How does a protein grip a surface that is part grease and part charge? The site considered here, on a GntR-family regulatory protein from Kibdelosporangium aridum, mixes aromatic rings and small nonpolar side chains with arginines and polar backbone. A binder has to cover the first kind without burying the second unpartnered. Ours is a nanobody, numbered sequentially along its chain rather than by an antibody scheme.

Target sequence, possibly one domain of the protein: MVLPRALYERVADDLAARITFGDIPPGTWLPGERDLAREYAVSPQTVHKAVGLLFEWRLVRTVRTKGALVLSLHE

Starting nanobody: QVQLVESGGGLVQAGGSLRLSCAASGYTDSIPIMGWFRQAPGKEREGVAAMLLSPGLTLYADSVKGRFTISRDKGKNTVYLQMDSLKPEDTATYYCAAFELYTTDGREIHWGQGTQVTVSS

The predicted pose of the binder on its target:
């Protein structure tokens, strides 16, 4: 049985699609977590968890003090 | 080196269905994503659907959500795109893509040769 997806998982799914389909260019930084929270109308904590999933899925690399670098098709 | 072969394209009437297949050979453990892009004449290539092969996460463009379904054969490097409720605007050449995320020479997209999908009114 598949459990319903939580809000942070749905945010991660949308970001993963944007990364995979090229809407967020490879070799660039994700928008800041505060900006993403505003964009998705969710809490910053929800965005933080979503970015954690992107890291687990190997779509980004987190760099202390700089953010999440999009790992993708054009580097 | 990865090679991708698409099949399943064709001509259908609006509202119809088609199923595309993409068989990958030469696959390595460094390819975590397979998916589909499409390009209509005079337009930029756009993403349609993709699957992260681990954990099996599926991703869709907004324009195809609810109509298209990506899937794979377990234990095989073959992905499928089930296309239902087709519209004339889905007419395009559909390309299978496989993505490498962690190569030292950069990340590359491996493309299939493309298969034509034509949806008539």
């Amino acid at each position: 049985m598949v459990l319903p997806r939580a809000l942070y998982e749905r945010v991660a799914d949308d970001l993963a699609a944007r990364i995979t389909f090229g809407d967020i260019p490879p070799g660039t930084w994700l928008p800041g977590e505060r900006d993403l929270a505003r964009e998705y109308a969710v809490s910053p904590q929800t965005v933080h968890k979503a970015v954690g999933l992107l890291f687990e899925w190997r779509l980004v690399r987190t760099v202390r003090t700089k953010g999440a670098l999009v790992l993708s098709l054009h580097e | 080196q990865v090679q991708l072969v698409e099949s399943g394209g064709g001509l259908v009437q609006a509202g119809g269905s088609l199923r595309l297949s993409c068989a990958a050979s030469g696959y390595t453990d460094s390819i975590p994503i397979m998916g589909w892009f499409r390009q209509a004449p005079g337009k930029e290539r756009e993403g349609v659907a993709a699957m992260l092969l681990s954990p099996g996460l599926t991703l869709y463009a907004d324009s195809v959500k609810g109509r298209f379904t990506i899937s794979r054969d377990k234990g095989k490097n073959t992905v499928y795109l089930q296309m239902d409720s087709l519209k004339p605007e889905d007419t395009a050449t559909y390309y299978c893509a496989a993505f490498e995320l962690y190569t030292t020479d950069g990340r590359e997209i491996h493309w299939g040769q493309g298969t034509q999908v034509t949806v008539s009114s």

The structures are modelled, and every effect on binding is a computational judgment of the predicted interface, with nothing measured.

At the start, framework Phe37 and CDR2 Ala50 rest on the target's Phe21. Also in CDR2, Leu52, Pro55 and Leu57 gather around the target's Trp57, while Leu59 lies across a target helix at Ala16, Ala17, Thr20 and Phe21. CDR3 reaches the target's Arg58, Leu73 and His74. Each design is compared with the template, meaning the best design so far.

What does I33V+R107P do, with one change in CDR1 and one in CDR3?

Prediction: A loss in computed binding, with no reliable pose. Ile33 only grazes the target's Thr20 and Leu59, whereas Arg107 packs on target Leu73 and makes a backbone hydrogen bond with His74. Proline lacks an amide hydrogen and restricts the backbone, which could disturb that pairing, though the two changes cannot be separated.

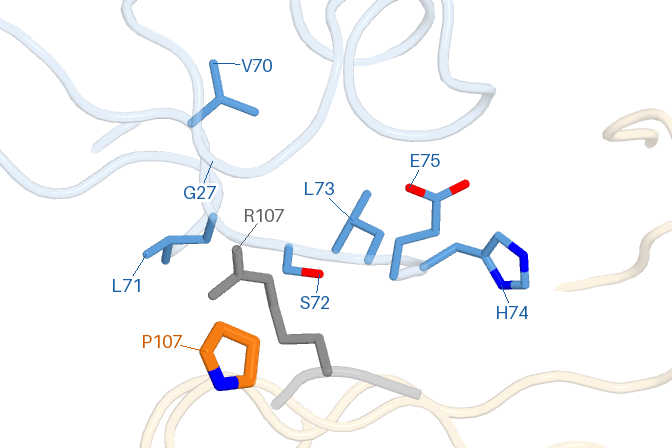
R107P near the target's Leu71 through His74, with the old side chain in gray, the new one in orange and target residues in blue. Dashes in these pictures mark polar contacts in a single prediction; some don't hold up in repeat predictions, and the text doesn't count them.

How does F99W, a larger ring in CDR3, fare?

Prediction: It is computed to be unfavorable. Phe99 hardly reaches the target's Thr20, so tryptophan might seem a way to close the gap. The variant has no dependable placement, however, and the contacts do not reveal why.

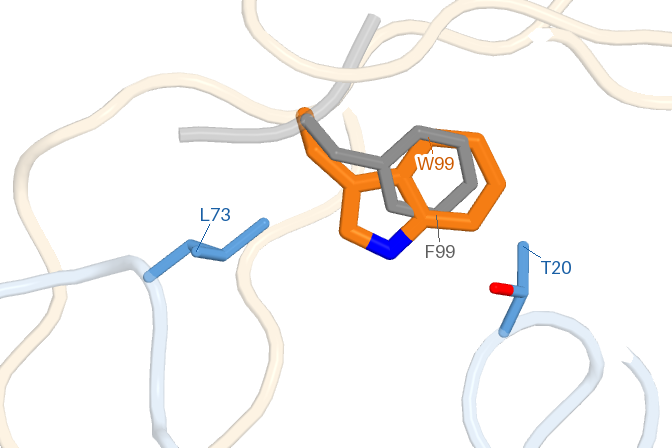
F99W beside the target's Thr20 and Leu73.

What about F99R+R107V, which removes one CDR3 arginine and introduces another?

Prediction: This design is predicted to bind more weakly. Position 99 gains a charge near the target's Thr20, and position 107 loses the long side chain that lies on target Leu73. With the new pose uncertain, either change could be responsible.

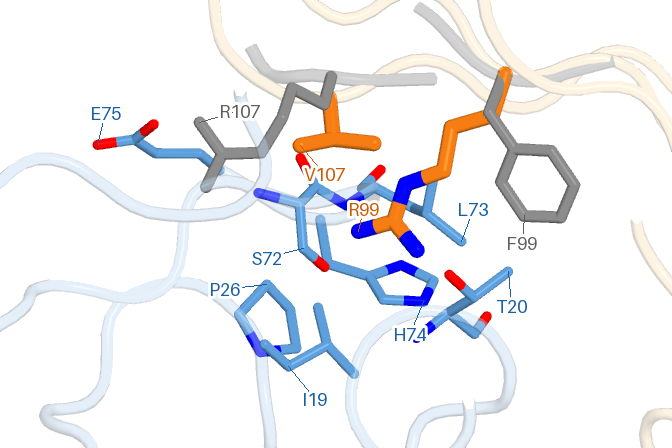
F99R+R107V laid onto the earlier design's pose, near the target's Thr20, Leu73 and His74.

Does it matter if E108D shortens a CDR3 acid by one carbon?

Prediction: The change is predicted to diminish binding. Glu108 has no steady partner on the target, yet the aspartate variant fails to settle into a clear pose. The contacts offer no explanation.

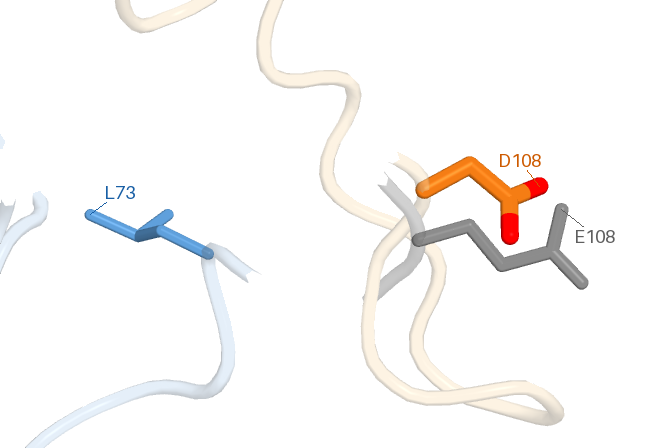
E108D with the target's Leu73.

In CDR2, how does L52F compare with the template?

Prediction: A loss is predicted. Leu52 packs against the target's Trp57, and phenylalanine could in principle pair ring with ring. No trustworthy arrangement emerges, perhaps because a flat, rigid ring fits this spot less well than branched leucine.

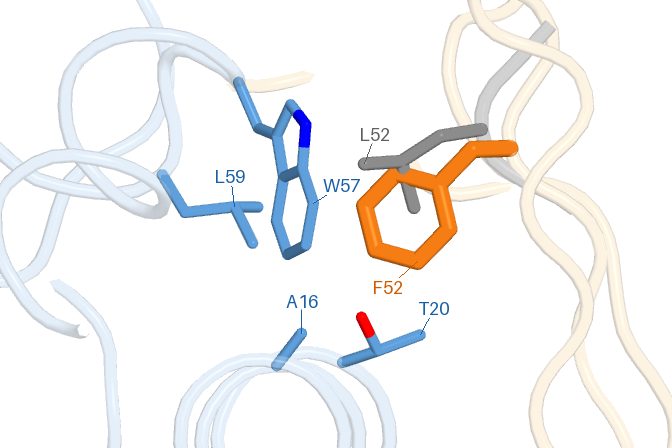
L52F among the target's Ala16, Thr20, Trp57 and Leu59.

What follows when A50W puts the largest side chain into CDR2?

Prediction: Binding is expected to weaken. The methyl group of Ala50 already touches the target's Phe21, which suggests little room for an indole. Crowding is only an inference, since the variant cannot be placed with confidence.

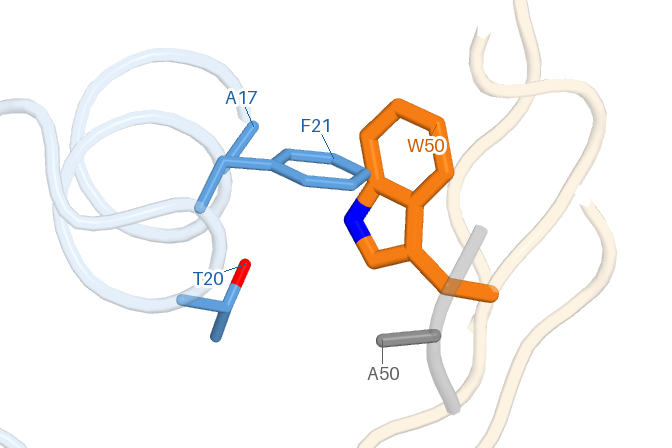
A50W facing the target's Ala17, Thr20 and Phe21.

Suppose the ring at 52 comes with a CDR3 change, as L52F+Y102F?

Prediction: The pair is computed to be unfavorable. Besides replacing the leucine on the target's Trp57, it strips the hydroxyl from Tyr102, which just brushes target Arg58. The pose is again unresolved, so Y102F does not rescue L52F, and its own effect is unknown.

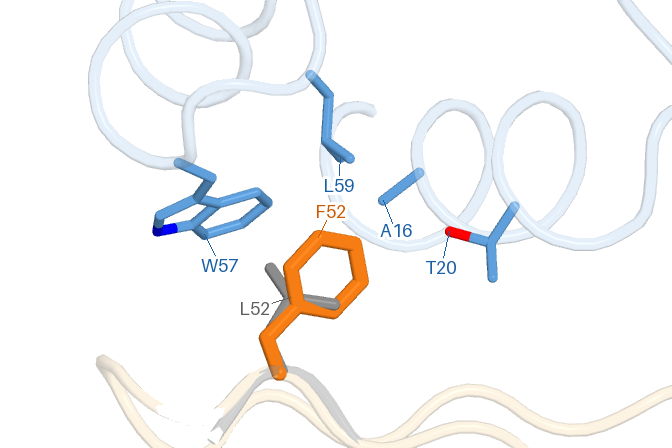
L52F from this pair, laid onto the earlier design's pose beside the target's Trp57 and Leu59.

Where does L57Y, further along CDR2, leave us?

Prediction: With weaker predicted binding. The binder's Leu57 packs on the target's Asp13 and Trp57. Tyrosine could offer a hydroxyl to one and a ring to the other, but no firm pose supports either contact, and the extra bulk may be the obstacle.

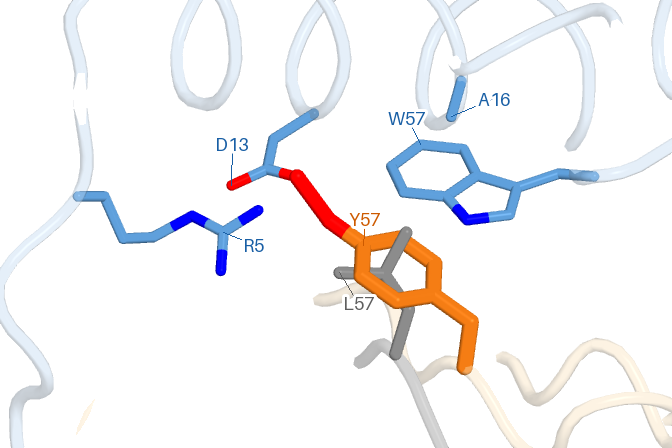
L57Y near the target's Arg5, Asp13, Ala16 and Trp57.

What happens when L101H makes a CDR3 position more polar?

Prediction: Histidine is predicted to diminish binding, and the placement becomes doubtful. Leu101 packs on the target's Arg58, whose charged tip sits on a hydrocarbon stem. Leucine may suit that stem better than a polar ring does.

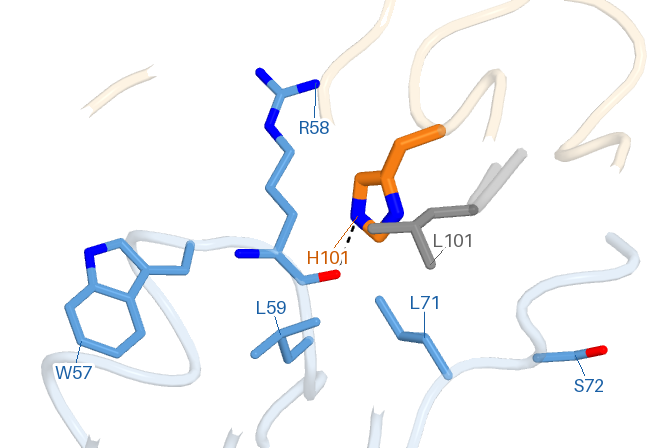
L101H with the target's Trp57, Arg58, Leu59 and Leu71.

And T104D, which adds a negative charge to CDR3?

Prediction: A large predicted gain, making this design the template. Thr104 has no consistent target contact, but Asp104 forms a salt bridge with the target's Arg58. Other contacts shift too: Phe99 packs on target Thr20, and Asp105 packs on target Arg61 and pairs its backbone with Ser72, while Arg107 lets go of target Leu73. An acid facing this basic patch plausibly helps seat the whole loop.

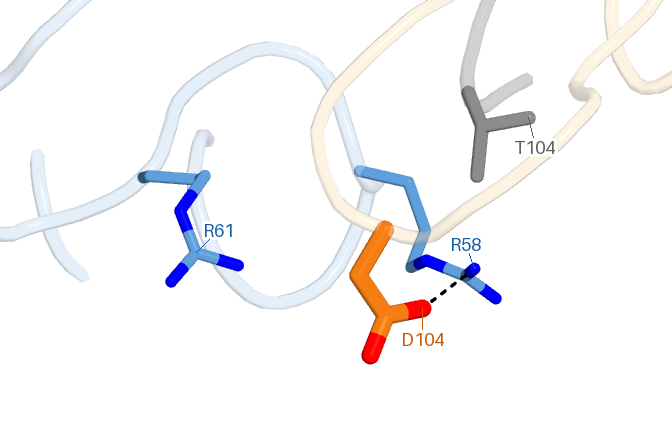
T104D with the target's Arg58 and Arg61, the old binder laid onto the new pose.

With Asp104 in place, what is the effect of R107I?

Prediction: The design is predicted to bind more weakly. Isoleucine keeps both of the backbone hydrogen bonds that Arg107 now makes with the target's Ser72 and His74, and the binder's Leu59 even gains packing on target Phe21. The contacts therefore do not account for the loss, though this position may prefer a long, polar side chain.

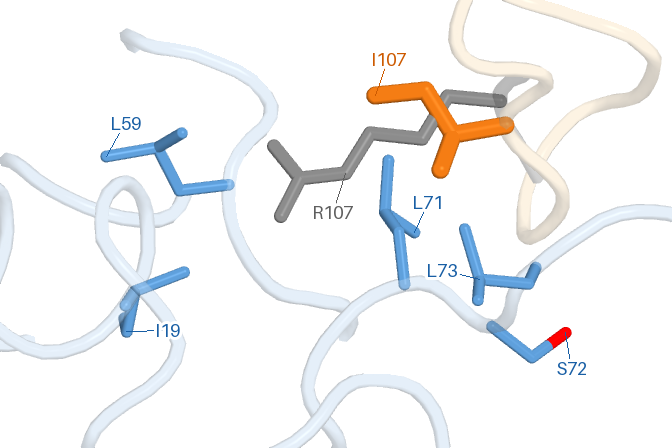
R107I beside the target's Leu71, Ser72 and Leu73.

Is P55I, one nonpolar CDR2 residue for another, an even trade?

Prediction: It brings a large predicted loss, and the pose is no longer credible. Pro55 packs on the target's Trp57. Proline both lies well against aromatic rings and constrains a turn, and isoleucine may fail at either job.

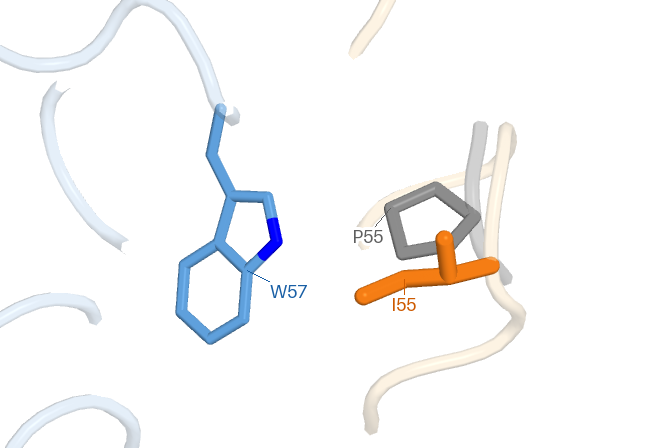
P55I next to the target's Trp57.

What does P32Y do in CDR1?

Prediction: It is predicted to boost binding greatly, and it joins Asp104 in the template. Pro32 makes no lasting contact, whereas Tyr32 packs on the target's Arg58 and hydrogen-bonds to that residue's backbone. Tyrosine seems to supply the reach, the flat face and the polar tip to engage one arginine in two ways.

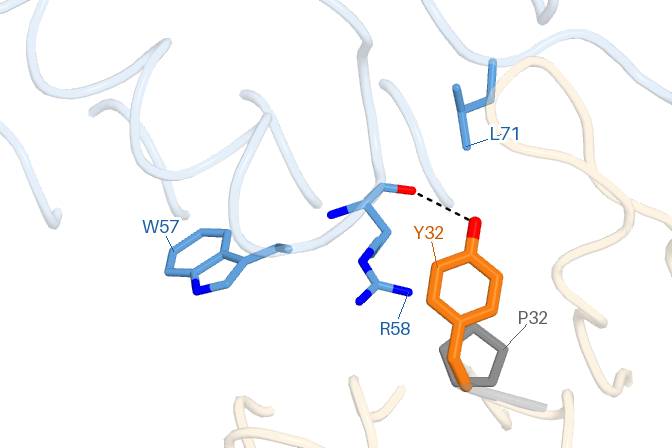
P32Y with the target's Trp57, Arg58 and Leu71.

How does tyrosine behave in CDR2, as L59Y?

Prediction: Here it is computed to be strongly unfavorable. The binder's Leu59 covers the target's Ala16, Ala17 and Thr20, while Tyr59 keeps the two alanines and loses Thr20. The ring apparently follows this helix surface less closely than leucine does.

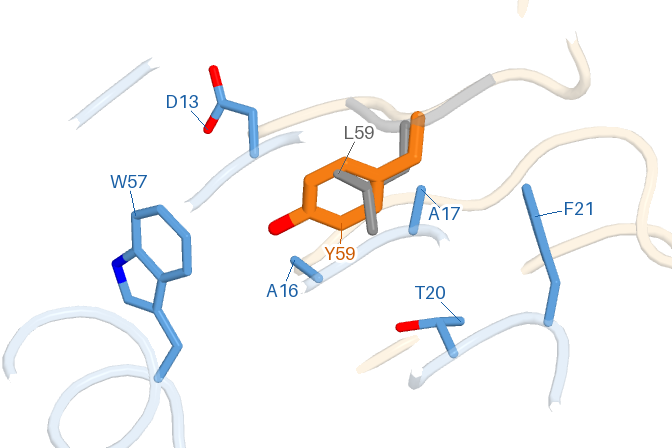
L59Y over the target's Ala16, Ala17, Thr20 and Phe21.

What comes of Y32F+F99M, which alters two aromatic residues?

Prediction: A loss in predicted binding. Phe32 still packs on the target's Arg58 but cannot hydrogen-bond to its backbone, and Met99 keeps the packing on target Thr20. Added contacts from Ile33 to target Thr20 and Arg107 to target Leu73 do not compensate. The missing hydroxyl is a reasonable suspect, although neither change is tested alone.

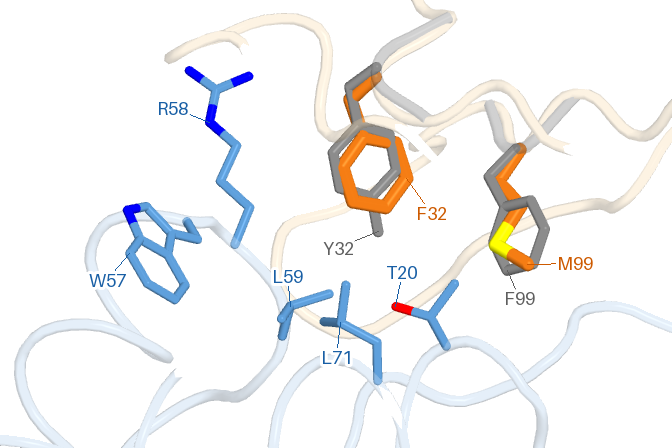
Y32F+F99M near the target's Thr20, Trp57 and Arg58.

Consider A50S+D104E: what do an added hydroxyl and a longer acid achieve?

Prediction: This design is predicted to bind much more weakly. Ser50 trades alanine's packing on the target's Phe21 for a hydrogen bond to Thr20. In this template Asp104 only skims target Leu71, as does Glu104. The binder's Leu59 loses target Thr20 and picks up Asp13, and Asp105 loses its backbone bond to target Ser72. The new hydrogen bond may not repay these disturbances, but the blame cannot be divided between the changes.

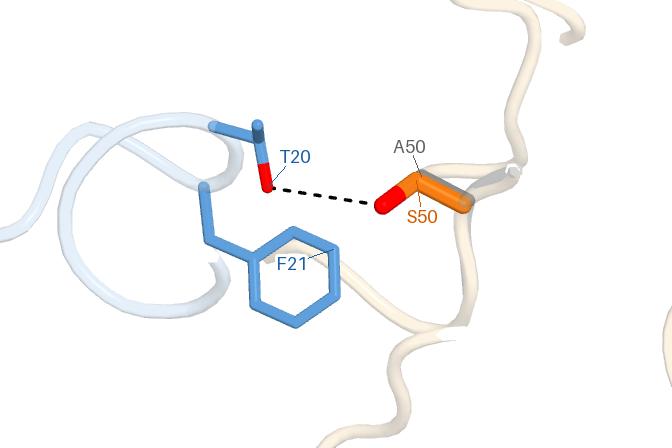
A50S beside the target's Thr20 and Phe21.

What about two neutral, polar neighbors in CDR3, G106T+R107Q?

Prediction: The pair is computed to be favorable, and both changes enter the template. Gly106 scarcely meets the target's Leu71 and Ser72, while Thr106 packs on Ser72 and His74 and hydrogen-bonds to His74. Gln107 retains the backbone bonds to those two, packs on target Leu71 and hydrogen-bonds to its backbone. Asp105 moves its salt bridge from target Arg61 to Arg58 and gives up its backbone bond to Ser72, and Tyr32 loses its hydrogen bond. The closer polar fit seems to outweigh those costs, with the credit belonging to the pair.

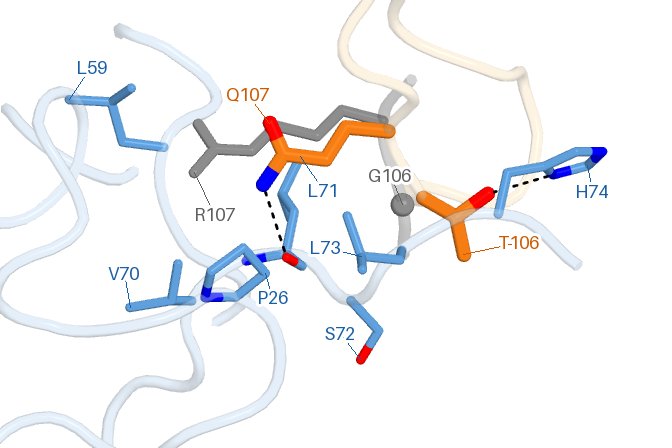
G106T+R107Q along the target's Leu71, Ser72, Leu73 and His74.

How does Y102M+D105E, also in CDR3, compare?

Prediction: Computed binding is essentially unchanged, so the template stays. Met102 packs on the target's His74 as Tyr102 does. Glu105 still packs on target Arg61 and makes its salt bridge there instead of with Arg58, while Ile109 gains contact with target Leu73. These look like roughly equivalent exchanges, although opposing effects could be cancelling.

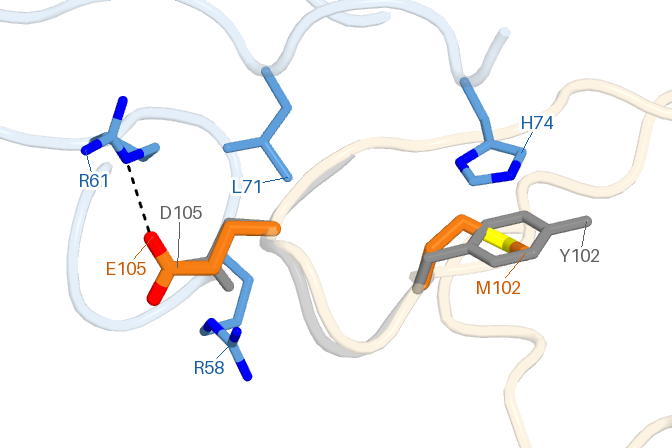
Y102M+D105E with the target's Arg58, Arg61, Leu71 and His74.

The best design overall carries P32Y+T104D+G106T+R107Q. It is predicted to bind far more tightly than the starting nanobody, with a confidently modelled interface.

Final sequence: QVQLVESGGGLVQAGGSLRLSCAASGYTDSIYIMGWFRQAPGKEREGVAAMLLSPGLTLYADSVKGRFTISRDKGKNTVYLQMDSLKPEDTATYYCAAFELYTDDTQEIHWGQGTQVTVSS

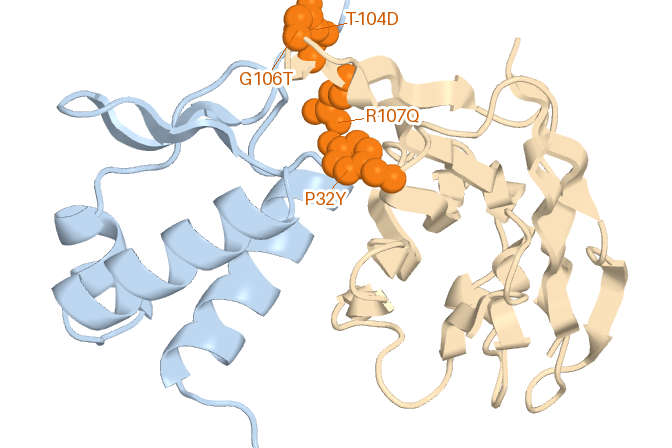
The whole final complex, with the target in pale blue, the binder in pale orange and the side chains that differ from the start as orange spheres.

So what does this target want? On its nonpolar side, the predictions favor the compact residues already present: framework Phe37 and small Ala50 against the target's Phe21, Leu52, Pro55 and Leu57 around its Trp57, and Leu59 with Phe99 over its helix at Ala16, Ala17 and Thr20.

Around the target's Arg58 and Arg61, they favor packing combined with negative charge: Tyr32 and Leu101 against Arg58, and acids at binder positions 104 and 105. Asp104 brings a large predicted gain, although its salt bridge does not persist and Asp105 holds the one in the final model. Along the target's Leu71 to His74, they favor backbone pairing supported by the neutral, polar Thr106 and Gln107, with Tyr102 also resting on His74. Methionine at 102 and glutamate at 105 are tolerated together.

The predictions argue against larger aromatic residues at binder positions 50, 52, 57, 59 and 99, histidine at 101, isoleucine at 55 or 107, and aspartate at 108. Several of those calls come from the starting template and lack a clear pose, so their reasons are the least certain. The broad preference is to keep the nonpolar fit as it is and give the target's arginines and exposed backbone well-placed partners.